The target was RNA polymerase subunit sigma-24 from Capsulimonas.

Target sequence: MRRVAGGDASSFERLVKAHQQRLGRAAFAILGDRCAAQDAVQETMIRVWRNRAGYRRQSSLAVYLHKILRNICIDILRERSSKPAVAWDVEAVGEIPVAGGAAACELREALAWGLAQLPEEQRTIVALSEYEGFTYQEIAEIVGCPYGTVASRKYAAMDALRRSLRQWLNGEE

Starting minibinder sequence: MERLERIVKEAREQAREVAREIARERDDDDDDDDDDRADLARRAAYLLLDLMLAVGILEEIIEEQRA

Predicted structure:
Amino acid sequence: MRRVAGGDASSFERLVKAHQQRLGRAAFAILGDRCAAQDAVQETMIRVWRNRAGYRRQSSLAVYLHKILRNICIDILRERSSKPAVAWDVEAVGEIPVAGGAAACELREALAWGLAQLPEEQRTIVALSEYEGFTYQEIAEIVGCPYGTVASRKYAAMDALRRSLRQWLNGEE
Amino acid sequence: MERLERIVKEAREQAREVAREIARERDDDDDDDDDDRADLARRAAYLLLDLMLAVGILEEIIEEQRA
């Protein structure tokens, strides 16, 4: 990161590529829109480049990048004035040449619906913990709240997702 | 219960197939269309993570019903 702080564009490009996929996954989980997620990642990279001289190694680079990304995603959500009424894009992998059972597709749609019903704070914590593998301490740094708040929000989110999937199961019979 | 166990089995099988497809794409030596391959790999990774999360929740429901 110090070489990036010195303005080495080649080192910056390698850094961006190493994190781009993770940031995209987190942004998509927050926004539910692949195009908006790509825009958020691109804006994150622009802000990191502009502020590269001010970066200090007090937290991991991944945490730093995700802090910036989340702020951008929150701004996007505020501009929409929308809550979880955004239709999630669950069709993204239909072009992959892998056999998929109808039950697995329905399960994925049920999960996507459950995630969309969560408040943004809970949805973000699920994404950072389950999809990106951040520890609760790292998530606390990313979202700017105490560790105990991360733990309680994660518990509430998983409980809500269990209820959504249980309701989906009962509706099938 | 039987339906729930079938759903979990199918989802786990699909997750394994997606993981194998991701591994096969990494073994290919062709890098002249990297943007399309990177997009496909990214979408496959999202599918795998979705399936792993959903299966984990369903397995907890199964365990709860058996207790």

All structures and binding outcomes here were model predictions, and experiments might show something different.

## Round 1: A11→L and E64→V

Judged against the starting sequence, the binder carrying A11→L and E64→V had a looser predicted hold and was dropped. Binder A11 had grazed target L107, and binder E64 had formed a salt bridge with target R166. Valine cannot keep that bridge, and leucine may have crowded its site, but the variant could not be placed reliably, so the cause stayed open.

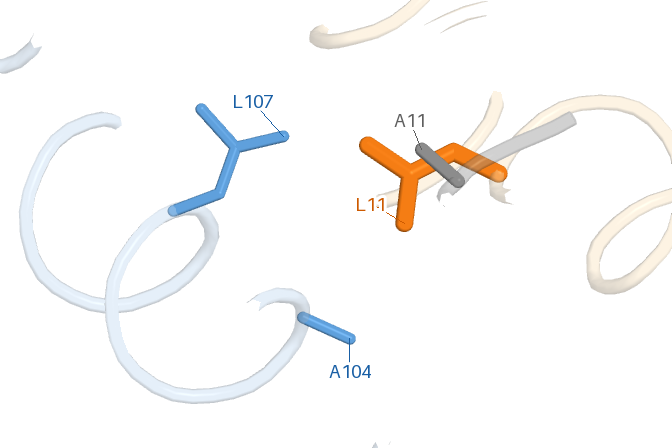
Binder A11→L, with the old side chain gray, the new one orange, and target A104 and L107 blue. In every panel, a dashed line is a polar contact in that particular model; some don't hold up in repeat predictions, and the text doesn't count them.

## Round 2: R42→F and A45→V

Versus the starting sequence, R42→F with A45→V was predicted to bind better and became the parent sequence, the basis for further mutations. Arginine had only skimmed target Q21 and Q38, whereas phenylalanine lay against target G24, R25, F28 and R34. Valine reached target R25, where alanine had made no steady contact. An aromatic ring plausibly suited this arginine-lined patch better than another positive charge, though neither mutation was tested alone.

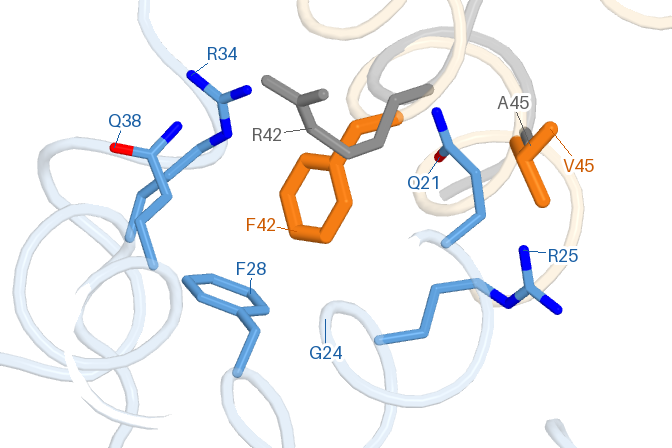
Binder R42→F and A45→V beside target G24, R25, F28 and R34.

## Round 3: L53→V

For L53→V, the predicted result was a tie with the parent sequence, so leucine stayed. Valine kept the contacts with target L111 and Y131 but no longer reached target E130. A smaller hydrophobic side chain apparently sufficed.

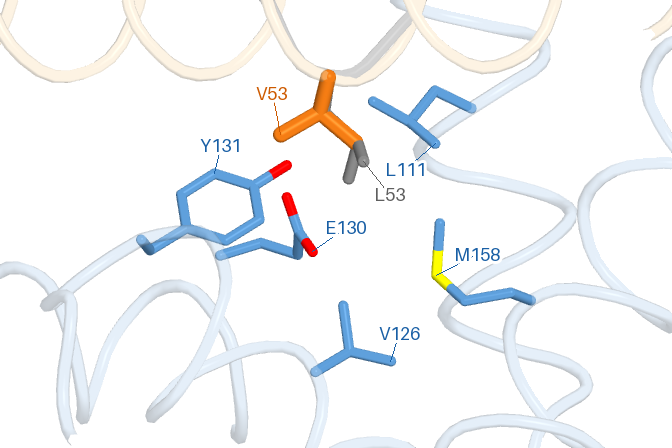
Binder L53→V near target L111, E130 and Y131.

## Round 4: A54→M

The modelled hold of A54→M was neither firmer nor looser than that of the parent sequence, and alanine remained. Alanine had touched target L107 and L111, while methionine met target A104, L107 and R108. The longer chain seemed to trade contacts without net benefit.

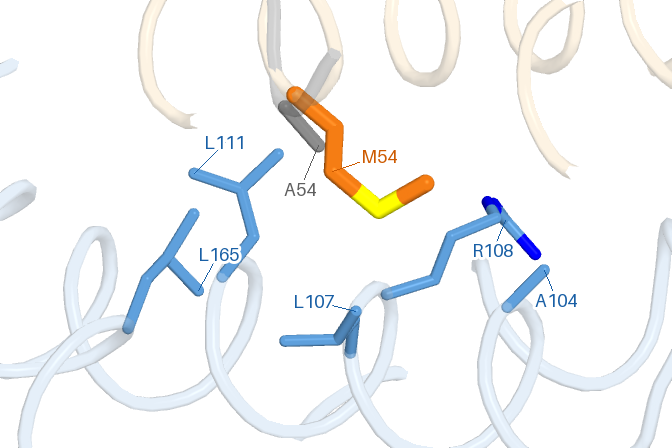
Binder A54→M among target A104, L107, R108 and L111.

## Round 5: L53→K and L58→Y

Versus the parent sequence, L53→K with L58→Y was predicted to bind far worse and was discarded. Binder L53 had rested against target L111, E130 and Y131, and binder L58 against target L107 and L165. No dependable bound structure emerged. A buried charge or an oversized ring could each have disrupted this largely hydrophobic surface.

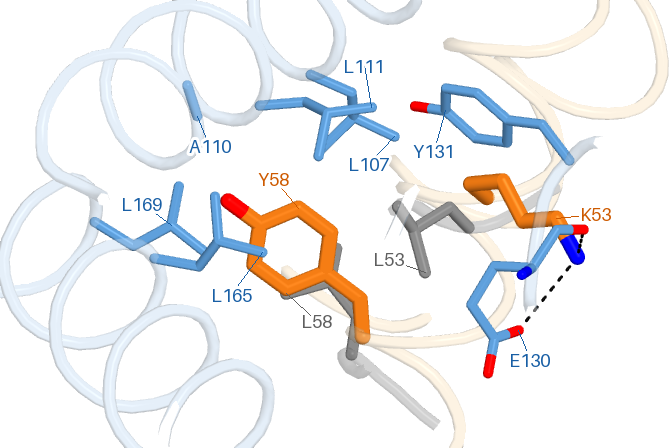
Binder L53→K and L58→Y with target L107, L111, Y131 and L165.

## Round 6: L53→R

The prediction for L53→R was far worse than for the parent sequence, which was retained. Again the complex could not be modelled with confidence. Although target E130 offered an opposite charge, the tolerance of valine and rejection of arginine suggested that nonpolar contact with target L111 and Y131 mattered more.

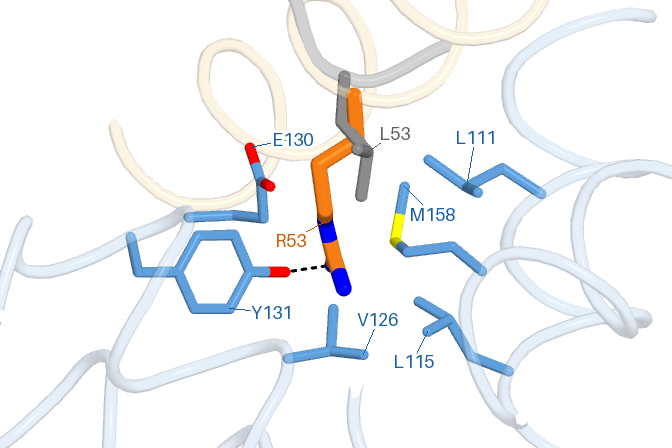
Binder L53→R near target L111, E130 and Y131.

## Round 7: L47→T

Judged against the parent sequence, L47→T had a firmer predicted hold and was carried forward. Leucine had leaned on target I96 and R108. Threonine stayed against that arginine and added a hydrogen bond to it, so a small hydroxyl-bearing side chain probably matched this partly polar site better.

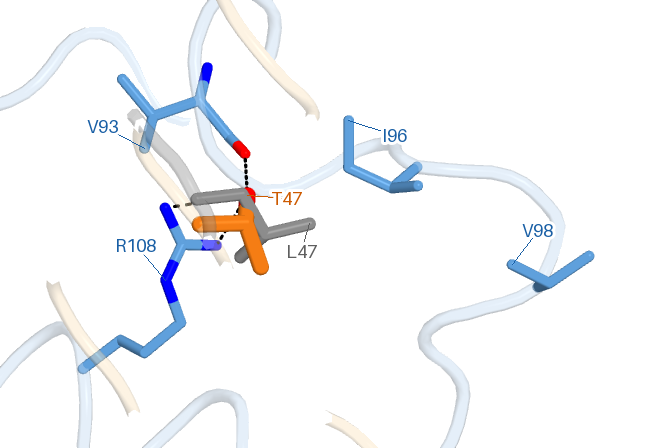
Binder L47→T beside target I96 and R108.

## Round 8: D39→E

D39→E was predicted to bind better than the parent sequence and was kept. Both acids formed a salt bridge with target R34, so the local contacts did not explain the gain. Glutamate's extra reach may have eased the geometry. Farther along the helix, binder E64 gained a bridge to target R162.

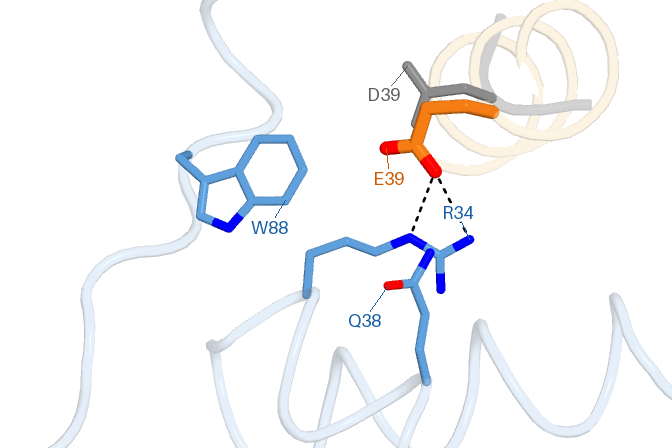
Binder D39→E with target R34 and Q38.

## Round 9: D50→Q

In the computed comparison, D50→Q came out about level with the parent sequence, so aspartate stayed. Glutamine still lay against target R108 and L111, but lacked aspartate's salt bridge to target R108 and hydrogen bond to target Y131. Binder T47 also lost its hydrogen bond. The contacts left it unclear why these losses cost so little.

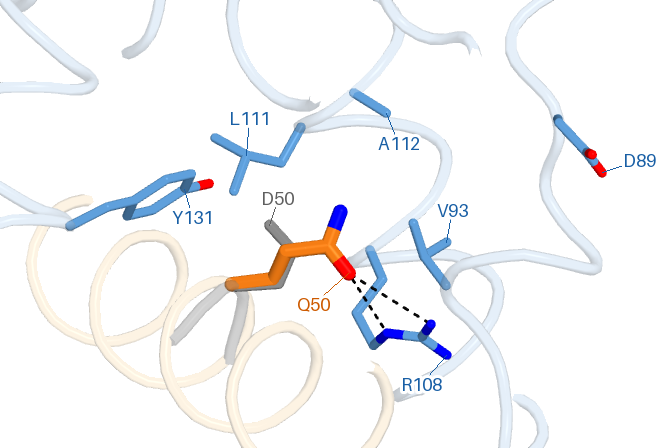
Binder D50→Q among target R108, L111 and Y131.

## Round 10: I61→A

Against the parent sequence, I61→A had a looser modelled hold and was rejected. Both residues touched target R166, but alanine presumably buried less surface. Elsewhere, binder I7 lost contact with target W168, and binder E64 lost its bridge to target R162.

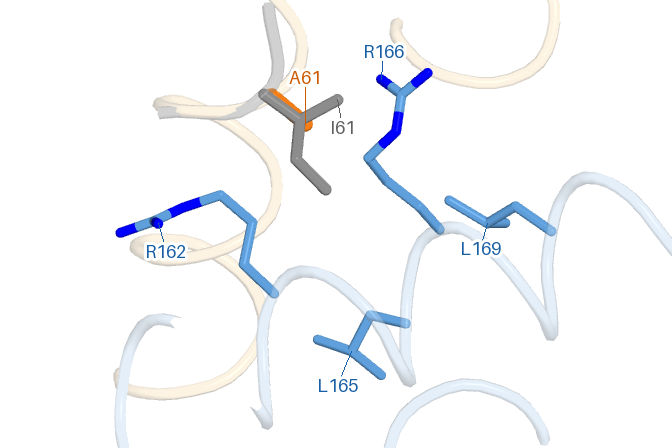
Binder I61→A near target R162, L165, R166 and L169.

## Round 11: Q14→R

Q14→R was predicted to bind about as well as the parent sequence and was not adopted. On the binder's first helix, arginine preserved glutamine's contacts with target V98 and A104 and also reached target I96, hydrogen bonding to its backbone. The cost of ordering a flexible side chain against a loop may have cancelled the benefit.

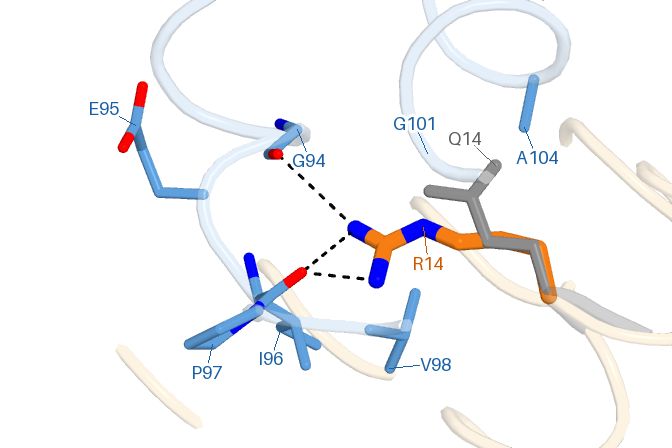
Binder Q14→R beside target I96, V98 and A104.

## Round 12: T47→L and D50→Q

For T47→L with D50→Q, the computed outcome was worse than for the parent sequence, and neither was kept. Leucine touched target V98 and R108 but could not supply threonine's hydrogen bond, while glutamine only brushed aspartate's former partners. Since D50→Q alone had been neutral, losing threonine was the likelier cause, perhaps compounded by the pairing.

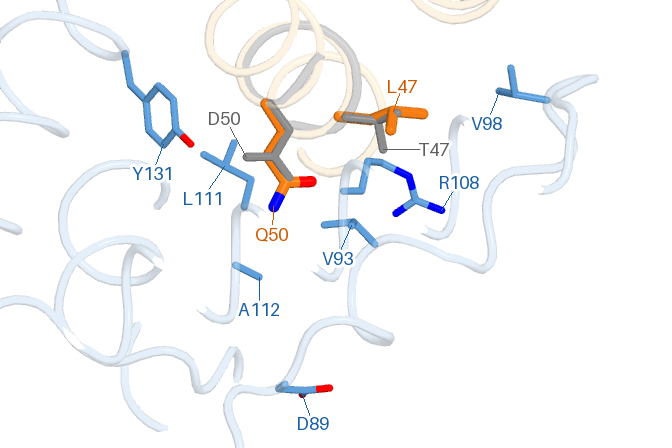
Binder T47→L and D50→Q with target V98, R108, L111 and Y131.

## Round 13: L49→F

Judged against the parent sequence, L49→F had a looser predicted hold, so leucine remained. Phenylalanine kept the contact with target Y131 and added target R25. However, binder R43 now sat near the like-charged target R34, and binder E64 lost its bridge to target R162, suggesting that the bulky ring had shifted the helix.

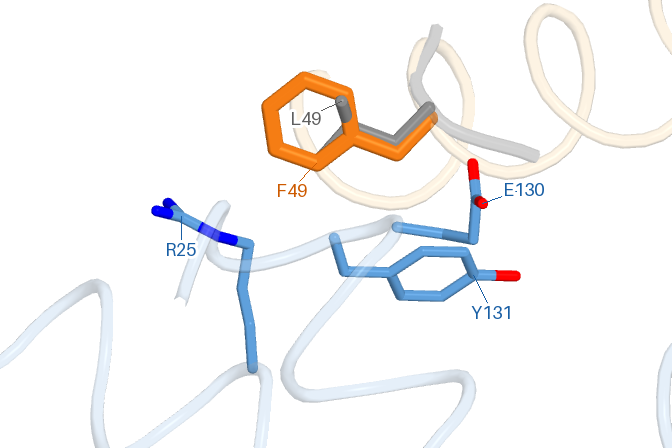
Binder L49→F near target R25 and Y131.

## Round 14: A54→I and G56→K

Versus the parent sequence, A54→I with G56→K was predicted to bind better, and both were adopted. Alanine had by then touched only target L107, whereas isoleucine also reached target R108 and L111. Lysine replaced a glycine with no steady partner, lying against target M158 and forming a salt bridge with target E130, despite the nearby positive charge of target K154. Fuller packing, the new bridge or a steadier helix could each have contributed.

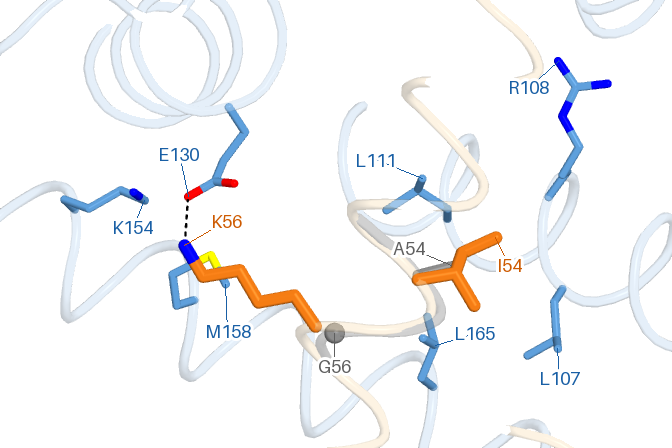
Binder A54→I and G56→K with target L107, R108, L111, E130, K154 and M158.

## Round 15: I54→T

In the computed comparison, I54→T fared worse than the parent sequence and was dropped. Threonine retained target L107 but lost target R108 and L111. Being smaller and more polar than isoleucine, it probably filled this leucine-lined site less well.

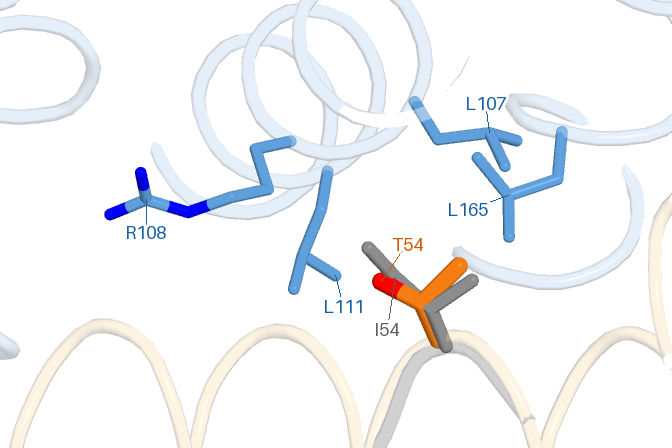
Binder I54→T among target L107, R108 and L111.

## Round 16: K56→E and E60→P

With K56→E and E60→P, the predicted hold was far looser than that of the parent sequence, which stood. Glutamate turned the attraction to target E130 into a meeting of like charges. Proline gave up the salt bridge to target R162, as did binder E64. Proline also tends to distort helices, but the two mutations' shares could not be separated.

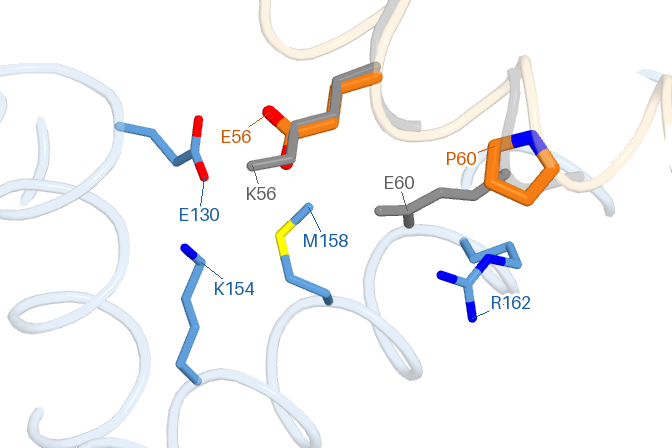
Binder K56→E and E60→P beside target E130, M158 and R162.

## Round 17: A38→R, I54→L and L58→A

Together, A38→R, I54→L and L58→A were predicted to bind far worse than the parent sequence and were discarded. Binder position 38 lost its backbone hydrogen bond to target Q21. Leucine at 54 kept target L107 but lost target R108 and L111, and alanine at 58 scarcely reached target L165. Thinner hydrophobic packing was a plausible cause, though no single mutation could be blamed.

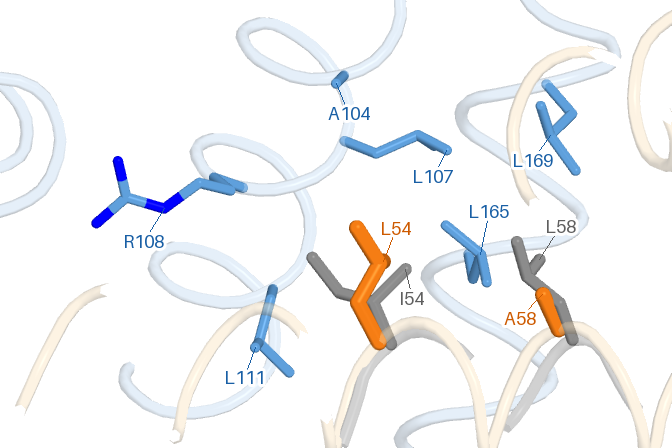
Binder I54→L and L58→A with target L107, R108, L111 and L165.

## Round 18: A11→V, A44→L and D50→Q

For A11→V, A44→L and D50→Q, the prediction was better than for the parent sequence, and all three were kept. Valine met target A104 and leucine met target I96, where the alanines had made little or no contact. Glutamine stayed against target R108 and L111, replacing the salt bridge with a hydrogen bond to that arginine and losing the bond to target Y131. The earlier neutrality of D50→Q hinted that the added hydrophobic contacts helped, although the parent sequence had since changed.

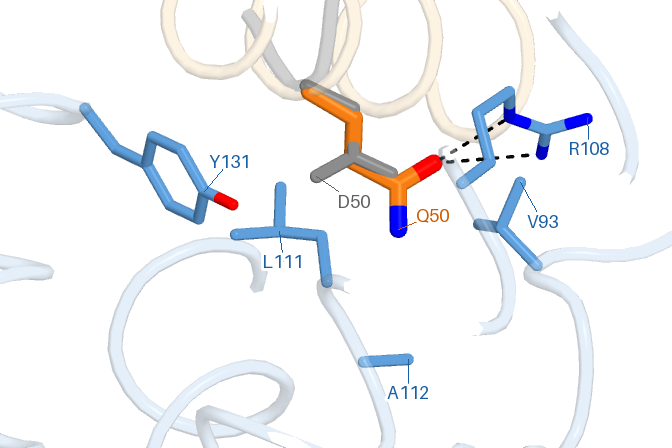
Binder D50→Q near target R108, L111 and Y131.

## What the predictions favored

The round 18 design was the best overall. It was predicted to bind far better than the starting sequence, with a confidently modelled interface, and carried A11→V, D39→E, R42→F, A44→L, A45→V, L47→T, D50→Q, A54→I and G56→K.

Final sequence: MERLERIVKEVREQAREVAREIARERDDDDDDDDDDRAELAFRLVYTLLQLMLIVKILEEIIEEQRA

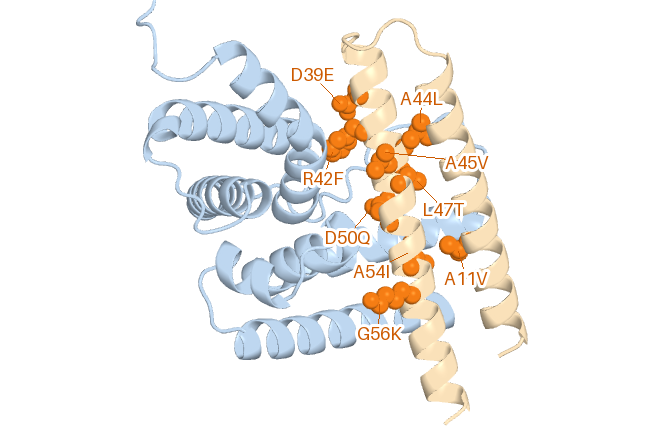
The final complex, with the target pale blue, the binder pale orange and side chains that differ from the start as orange spheres.

The predictions favored a largely hydrophobic face along the binder's second helix. Aromatic binder residues F42 and Y46 covered the patch around target R25 and F28, while binder L49, L53, I54, I57, L58 and I61 followed the surface formed by target Y131, L111, L107, L165 and L169. Position 53 accepted leucine or valine, 54 preferred isoleucine to threonine, and 61 preferred isoleucine to alanine. Binder V11 and L44 extended the nonpolar contact to target A104 and I96, though these, like F42 and V45, were only tested in combination.

Around that face, the favored polar residues complemented the target's charges: binder E39 at target R34, binder T47 and either D50 or Q50 at target R108, binder K56 at target E130, and binder E60 and E64 at target R162 and R166.

The predictions argued against a positive charge at binder position 53, phenylalanine at 49 and a return to leucine at 47. Combined mutations also cast doubt on replacing binder L58, placing an acid at 56 or putting proline at 60. Extra contacts alone did not ensure better predicted binding, which appeared to depend on side chains whose size and polarity fitted the site.